The target was a 176-residue bacterial short subunit dehydrogenase from the Terrabacteria group. The site centered on a strand running from Val10 to Asn13, flanked by the N-terminal residues and by helices bearing Ile37 and Ala150.

Target sequence: MIDQFGRLDVLVNNAGLMLLGPIVGADVEEWERMLSINVQGLLYTTNAALPHLLKAAEDDPRQVADIVNISSIAGRVAWANYGVYNLTKFGVNGFTESLRQEVTKRRVRVGVLEPGGVATELGTHNSGAMREHIDAFVESTEILEAQDIADGIAFMVTRPRRASIAELWVMPTDQA

Starting design, a 72-residue minibinder: LLLRIRIDDGTVSIYRDDDGRFYVEIADDDDDDDDGDVVIVTVDVDENGDDRIVVIVVRLPPDIVVAVVLNV

A model of the two together, with the target as the first chain:
Amino acid sequence: MIDQFGRLDVLVNNAGLMLLGPIVGADVEEWERMLSINVQGLLYTTNAALPHLLKAAEDDPRQVADIVNISSIAGRVAWANYGVYNLTKFGVNGFTESLRQEVTKRRVRVGVLEPGGVATELGTHNSGAMREHIDAFVESTEILEAQDIADGIAFMVTRPRRASIAELWVMPTDQA
Amino acid sequence: LLLRIRIDDGTVSIYRDDDGRFYVEIADDDDDDDDGDVVIVTVDVDENGDDRIVVIVVRLPPDIVVAVVLNV
């Protein structure tokens, strides 16, 4: 796949699944799904992309490459009912910084973008009381749109080569 | 519209239709033509195939290759 293009300059890991609920009595298949999407998927795509990113970082025109991992405010703060989702997003934050330290001197910039509430399908995968709580939050708050995340990604990857944005935390203004 | 990323003069817009399929438009400031190179690959992340990631690889003008990873 990447060989078809001859290079890879930017990897954006934007896959995510948010399934909320109490731990007691939980459906553990939901845990497995979040681990598979939020963690394993990110690791596998990163593993496949890194050799190409490292090579592109040596070449014109940019002489630098980028990884942007989309995490969440749930990678920074924890709440009841977010347990496994928190686990995956805290893990993304930790992994992202660890990888950054390994490759940044080879001019692969690695950063994490951490959005607050965003108008996406993430909340729609929940049901019952969790879905109602999420829907109420969305209805009462002027939340981020996907374009706000895209603008953050673009800003992170268009810095002069000397500058690496290791972490960008973006919140709806209306969300405390 | 799922995501629109602008890098320099190039823009990639990623959409998902009602069937869950992804399609991609590429544009630049001088030309709204979407004839750039695009490859879309679906990868199963579990045995049931209900949870999948999609890797979308695009070449943006003039020669920046971007991979965006999404899930279904």

All structures and binding effects described here came from computation, and none was measured in the laboratory.

At the outset, binder residues 65 to 69 paired with the target strand through backbone hydrogen bonds. The binder's first strand lay against the Ala150 helix, while its Val39, Val57 and Arg59 gathered around target Phe5. Each candidate carried two substitutions in the binder and was compared with the incumbent, the best design up to that point.

## Candidate 1

Val58 to Phe with Arg59 to His was predicted to destabilize the complex. No reliable binding pose emerged. Arg59 had rested on target Phe5 and hydrogen-bonded to its backbone, whereas Val58 had only grazed it. Histidine may have lacked the reach, or phenylalanine the room.

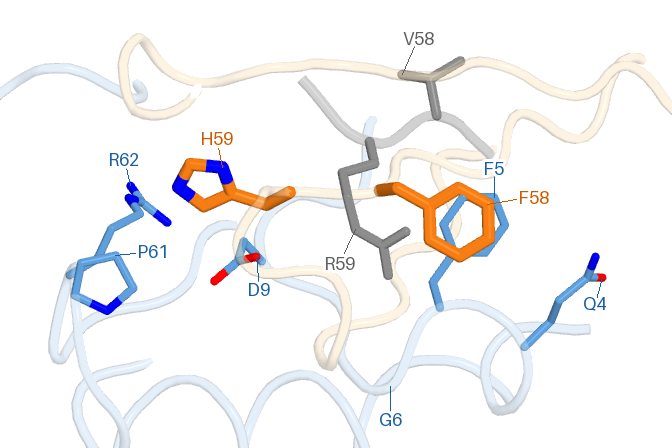
Arg59 to His and Val58 to Phe, overlaid on the earlier pose near target Phe5 and Arg62, with old side chains gray, new ones orange and target residues blue. Dashes in these pictures mark polar contacts in a single prediction; only those that persist from model to model count as bonds in the text.

## Candidate 2

Leu3 to Ala with Asp51 to Tyr lowered predicted affinity and left the pose uncertain. Leu3 had covered target Ala150, and Asp51 had formed a salt bridge with target Arg33. Alanine offers less nonpolar surface and tyrosine has no charge, so either could have been responsible.

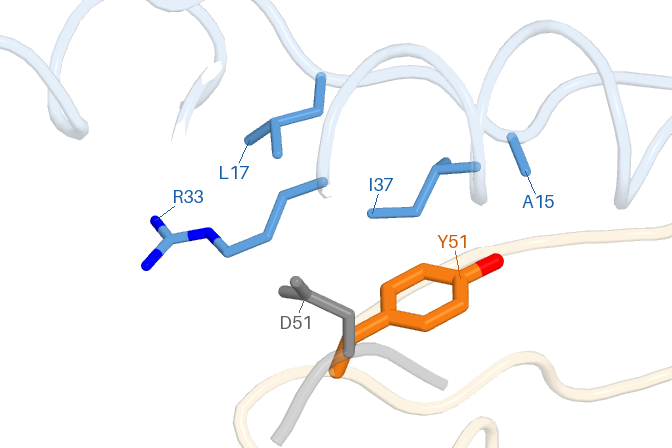
Asp51 to Tyr near target Leu17, Arg33 and Ile37.

## Candidate 3

Val65 to Tyr with Val69 to Thr left predicted affinity about the same. Tyr65 kept valine's contacts with target Phe5, Arg7 and Leu8. Thr69 still touched target Thr45, and its hydroxyl bonded to the backbone of target Asn14 and Ala15. The strand pairing largely survived, which probably explained the tolerance.

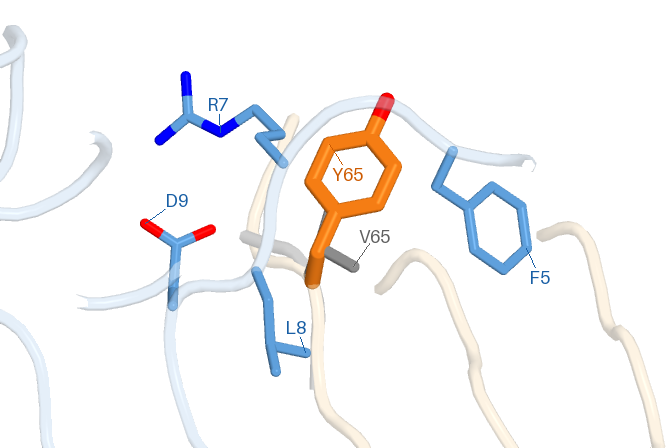
Val65 to Tyr beside target Phe5, Arg7, Leu8 and Asp9.

## Candidate 4

Asp37 to Asn with Arg59 to Glu was computed to be unfavorable. Both original residues had leaned on target Phe5, and the candidate could not be placed with confidence. This second loss of the pose after replacing Arg59 suggested that its long, positive side chain mattered, although it was never changed alone.

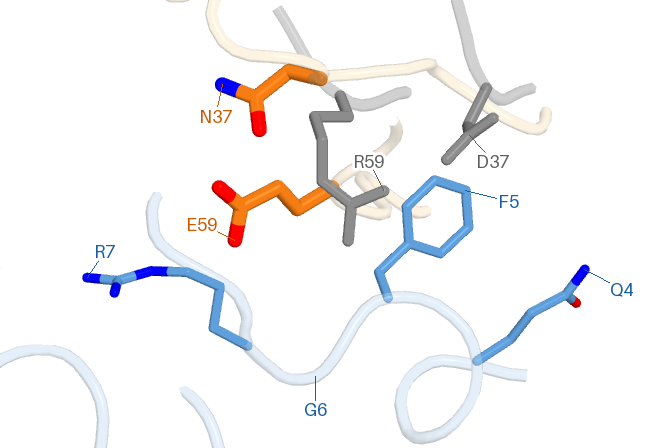
Arg59 to Glu and Asp37 to Asn, overlaid on the earlier pose near target Gln4, Phe5 and Arg7.

## Candidate 5

Val41 to Glu with Pro62 to Ser was predicted to stabilize the complex, and this candidate became the incumbent. Glu41 lay against target Met1 as valine had, and loop position 62 had no persistent target contact in either form. Elsewhere, binder Ile5 reached target Ala154 and binder Val39 reached target Gln4, while Arg59 gave up its hydrogen bond. A small resettling of the binder may have helped, but the local contacts offered no clear cause.

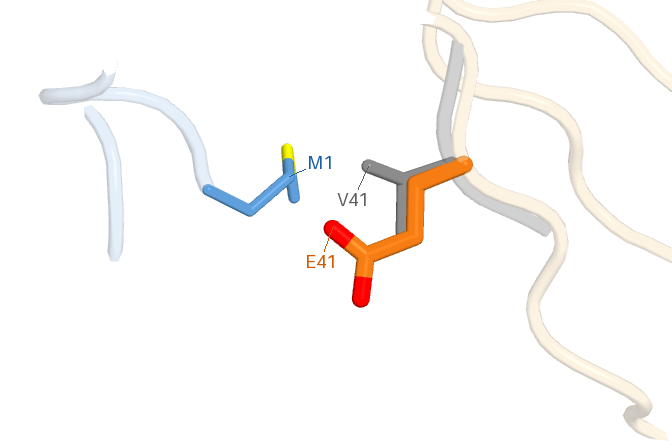
Val41 to Glu next to target Met1.

## Candidate 6

Leu2 to Val with Arg4 to Met was neutral in the prediction. Position 2 only brushed target Ala146 either way. Met4 exchanged a backbone hydrogen bond to target Gln147 for packing against that residue, so arginine appeared dispensable here.

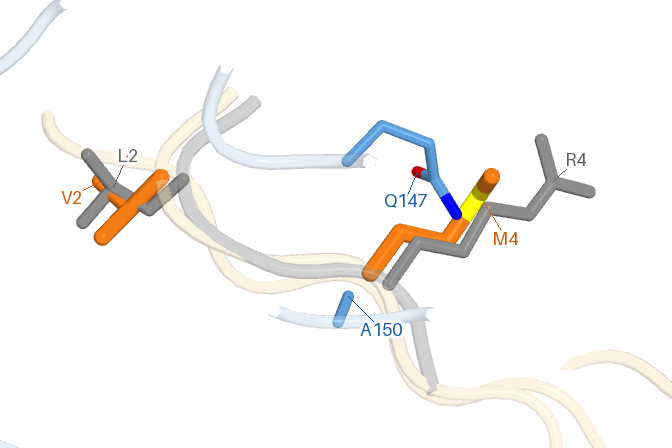
Arg4 to Met and Leu2 to Val near target Gln147 and Ala150.

## Candidate 7

Arg4 to Tyr with Ile53 to Met produced no appreciable change in predicted affinity. Tyr4 lay against target Gln147 and Ala150, and Met53 kept target Ile37 while extending to Gly41. Binder Ile5, however, slipped off target Ile153 and Ala154, perhaps canceling the added packing.

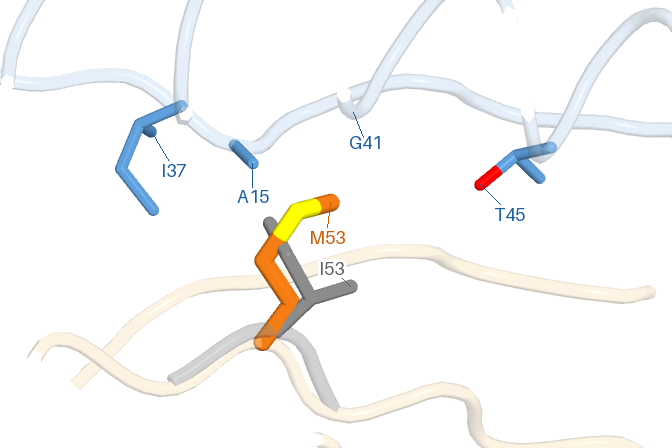
Ile53 to Met among target Ala15, Ile37, Gly41 and Thr45.

## Candidate 8

For Val65 to Tyr with Asn71 to Leu, the predicted effect was negligible. Tyr65 again preserved the strand pairing. Leu71 retained contact with target Ile37 but lost asparagine's contact with Ala15 and its hydrogen bond to the Gly16 backbone, suggesting that this bond was not essential.

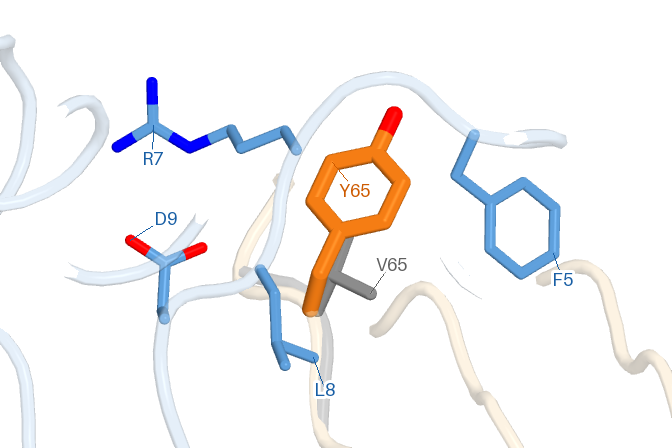
Val65 to Tyr against target Phe5, Arg7, Leu8 and Asp9.

## Candidate 9

Asp51 to Val with Ala67 to Leu gave a predicted loss. Val51 touched target Leu17, Ile37 and His125 but surrendered the salt bridge to Arg33. Leu67 kept its backbone bonds and pushed toward target Ile2, Leu8 and Leu11. The extra nonpolar contact did not pay, possibly because the charge pair was worth more or because leucine crowded the paired strands.

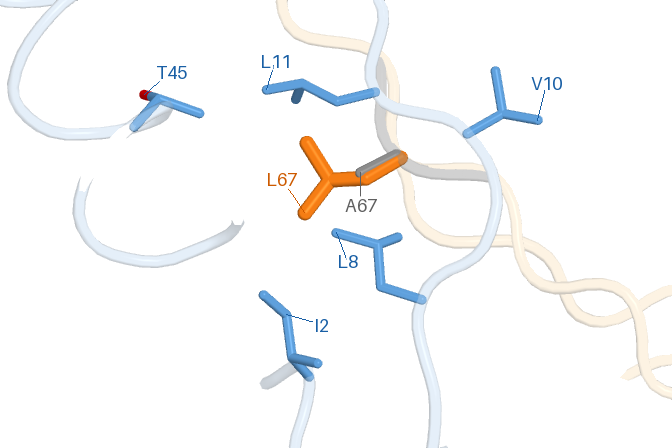
Ala67 to Leu among target Ile2, Leu8, Val10 and Leu11.

## Candidate 10

Predicted affinity was lower with Leu2 to Arg and Val58 to Leu. Both positions remained peripheral, near target Ala146 and Phe5 respectively. Binder Arg4 lost its backbone bond to target Gln147, and binder Ile5 left target Ile153 and Ala154. Similar losses had been tolerated in candidate 7, so the contacts did not fully explain this result.

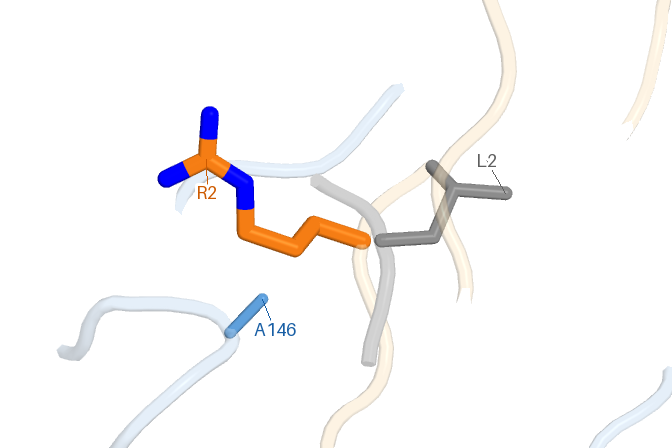
Leu2 to Arg near target Ala146.

## Candidate 11

Leu3 to Phe with Arg6 to Glu made little difference to predicted affinity. Phe3 covered target Ala150 as leucine had. Position 6 stayed at the fringe of target Ala154 and Thr158, presumably too loosely engaged for a charge reversal to matter.

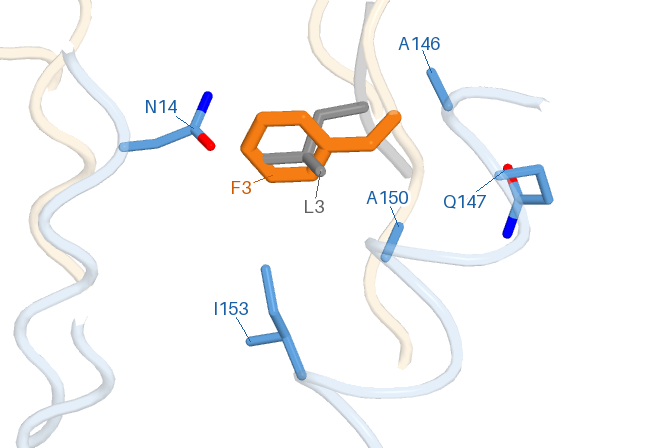
Leu3 to Phe near target Asn14, Gln147, Ala150 and Ile153.

## Candidate 12

The predicted effect of Val65 to Phe with Ala67 to Val was negative. The backbone bonds held, but Val67 now touched target Leu8 and Leu11, while Phe65 lost Leu8. Binder Asp37 and Arg59 also came away from target Phe5. Since tyrosine had twice been accepted at 65, the added bulk at 67 was the likelier cause, consistent with candidate 9.

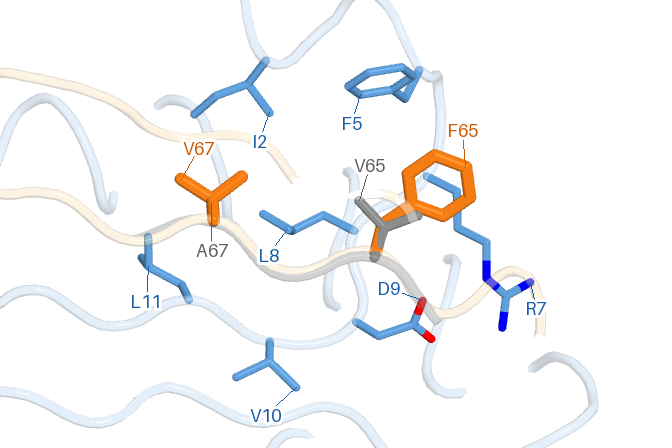
Val65 to Phe and Ala67 to Val beside target Phe5, Leu8 and Leu11.

## Candidate 13

Ile53 to Arg with Val65 to Asp was predicted to destabilize the complex. Arg53 abandoned target Ile37 for hydrogen bonds to Thr45 and the Gly41 backbone. Asp65 kept the strand pairing but brought a negative charge close to target Asp9. That repulsion, and the cost of stripping water from charges at formerly nonpolar positions, plausibly outweighed the new bonds.

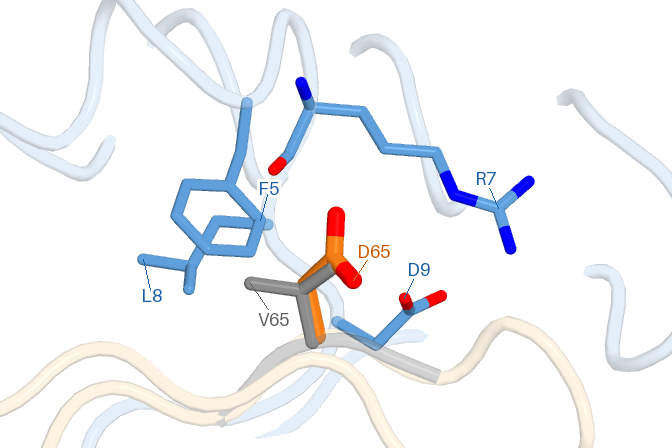
Val65 to Asp near target Phe5, Arg7, Leu8 and Asp9.

## Candidate 14

Ile64 to Arg with Val68 to Ile gave a large predicted gain and became the new incumbent. Arg64 kept isoleucine's contacts with target Asp9 and Arg62, and added a salt bridge to Asp66 and a hydrogen bond to the Val157 backbone. These apparently outweighed the nearby positive charges of target Arg62 and Arg109. Ile68 only skimmed target Val12, where valine had packed, and binder Val45 shifted from target Ile37 toward Gln40 and Gly41. Arg64 was the more plausible source of the gain, though it was not tested alone.

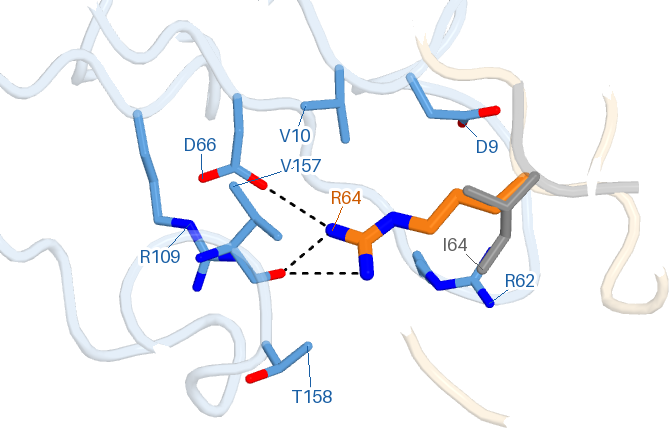
Ile64 to Arg among target Asp9, Arg62, Asp66, Arg109 and Val157.

## Candidate 15

Arg4 to Met with Val57 to Phe was computed to be unfavorable. Met4 retained the backbone bond to target Gln147. Phe57 stayed on target Phe5 but traded Met1 for Ile2, and more distant contacts loosened, including binder Ile5 on target Ile153. Because Met4 had been tolerated earlier, the ring at 57 was the stronger suspect, perhaps wedging the surfaces apart.

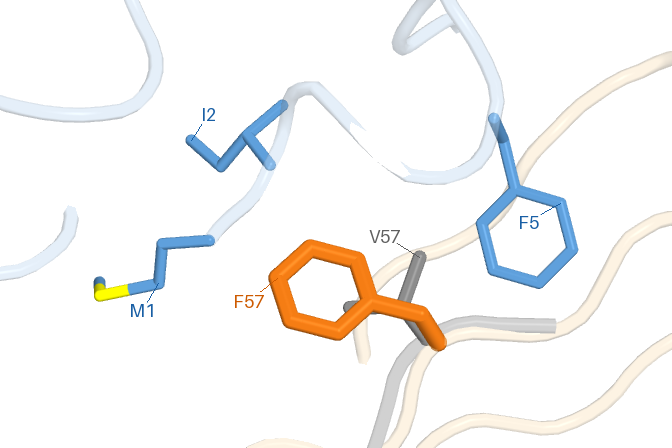
Val57 to Phe beside target Met1, Ile2 and Phe5.

## Candidate 16

Arg4 to Met with Val39 to Glu also brought a predicted loss. Met4 again kept its backbone bond. Glu39 remained against target Met1 and Phe5 but lost Gln4, and binder Ile5 again left target Ile153. A carboxylate between methionine and phenylalanine was probably a poor replacement for valine.

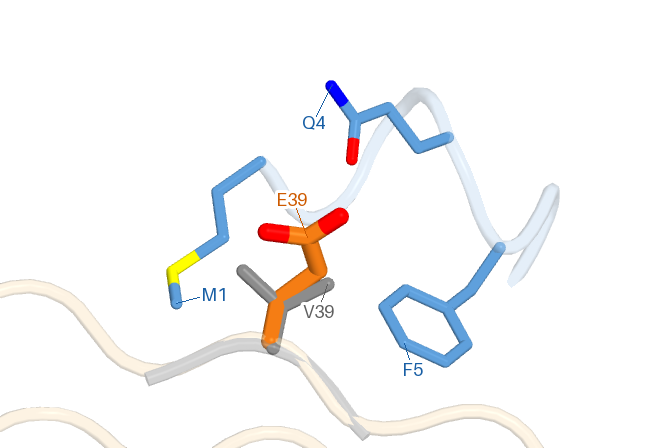
Val39 to Glu against target Met1, Gln4 and Phe5.

## Candidate 17

With Glu41 to Leu and Val45 to Ile, predicted affinity was far lower. Leu41 still touched target Met1. Val45 had nestled against target Ser36, Gln40, Gly41 and Tyr44, whereas Ile45 reached only Ser36 and Ile37, and binder Asp51 lost its hydrogen bond to Ser36. The larger residue may have displaced this loop, but removing Glu41, which had arrived with an earlier gain, could also have contributed.

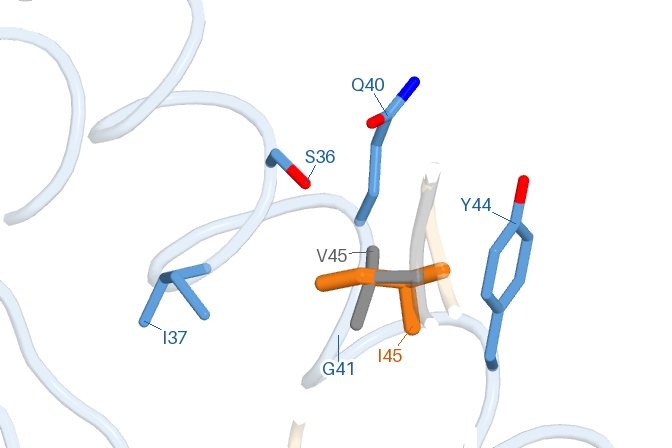
Val45 to Ile near target Ser36, Ile37, Gln40, Gly41 and Tyr44.

## The final design

Candidate 14 was the best overall, with a confidently modeled interface and far higher predicted affinity than the start. It carried Val41 to Glu, Pro62 to Ser, Ile64 to Arg and Val68 to Ile.

Final sequence: LLLRIRIDDGTVSIYRDDDGRFYVEIADDDDDDDDGDVVIETVDVDENGDDRIVVIVVRLPSDRVVAIVLNV

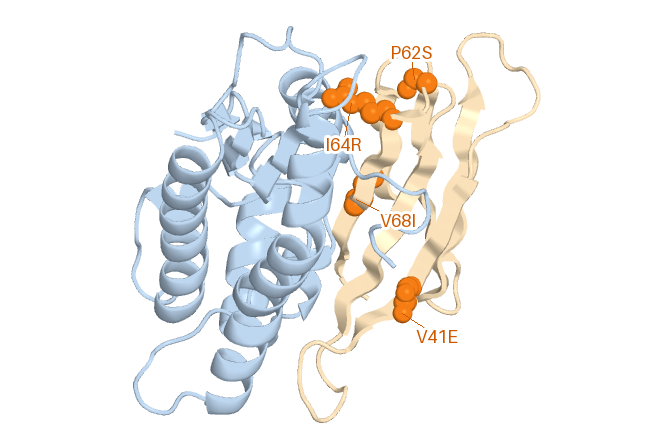
The final complex, with the target pale blue, the binder pale orange and side chains that differ from the start as orange spheres.

## What the target wanted

Because substitutions came in pairs, the preferences at single positions remained inferences. The predictions favored a binder strand paired with the target backbone from Asp9 to Ala15, with a small alanine at binder position 67 and an uncharged valine or tyrosine at 65. At the start of that strand they favored Arg64, reaching target Asp66 and the Val157 backbone.

On the flanks, the favored design kept compact valines at binder positions 39 and 57 against target Met1 and Phe5, with Glu41 and Arg59 alongside. Nonpolar residues at binder positions 3, 5 and 7 covered target Ala150 to Val157, while Val45 fitted against target Gly41 and Asp51 paired with target Arg33. Positions 4 and 6 appeared permissive.

The predictions argued against added bulk at binder positions 45, 57, 58 and 67, acidic residues at 39 and 65, arginine at 53, and replacing Asp51 or Arg59.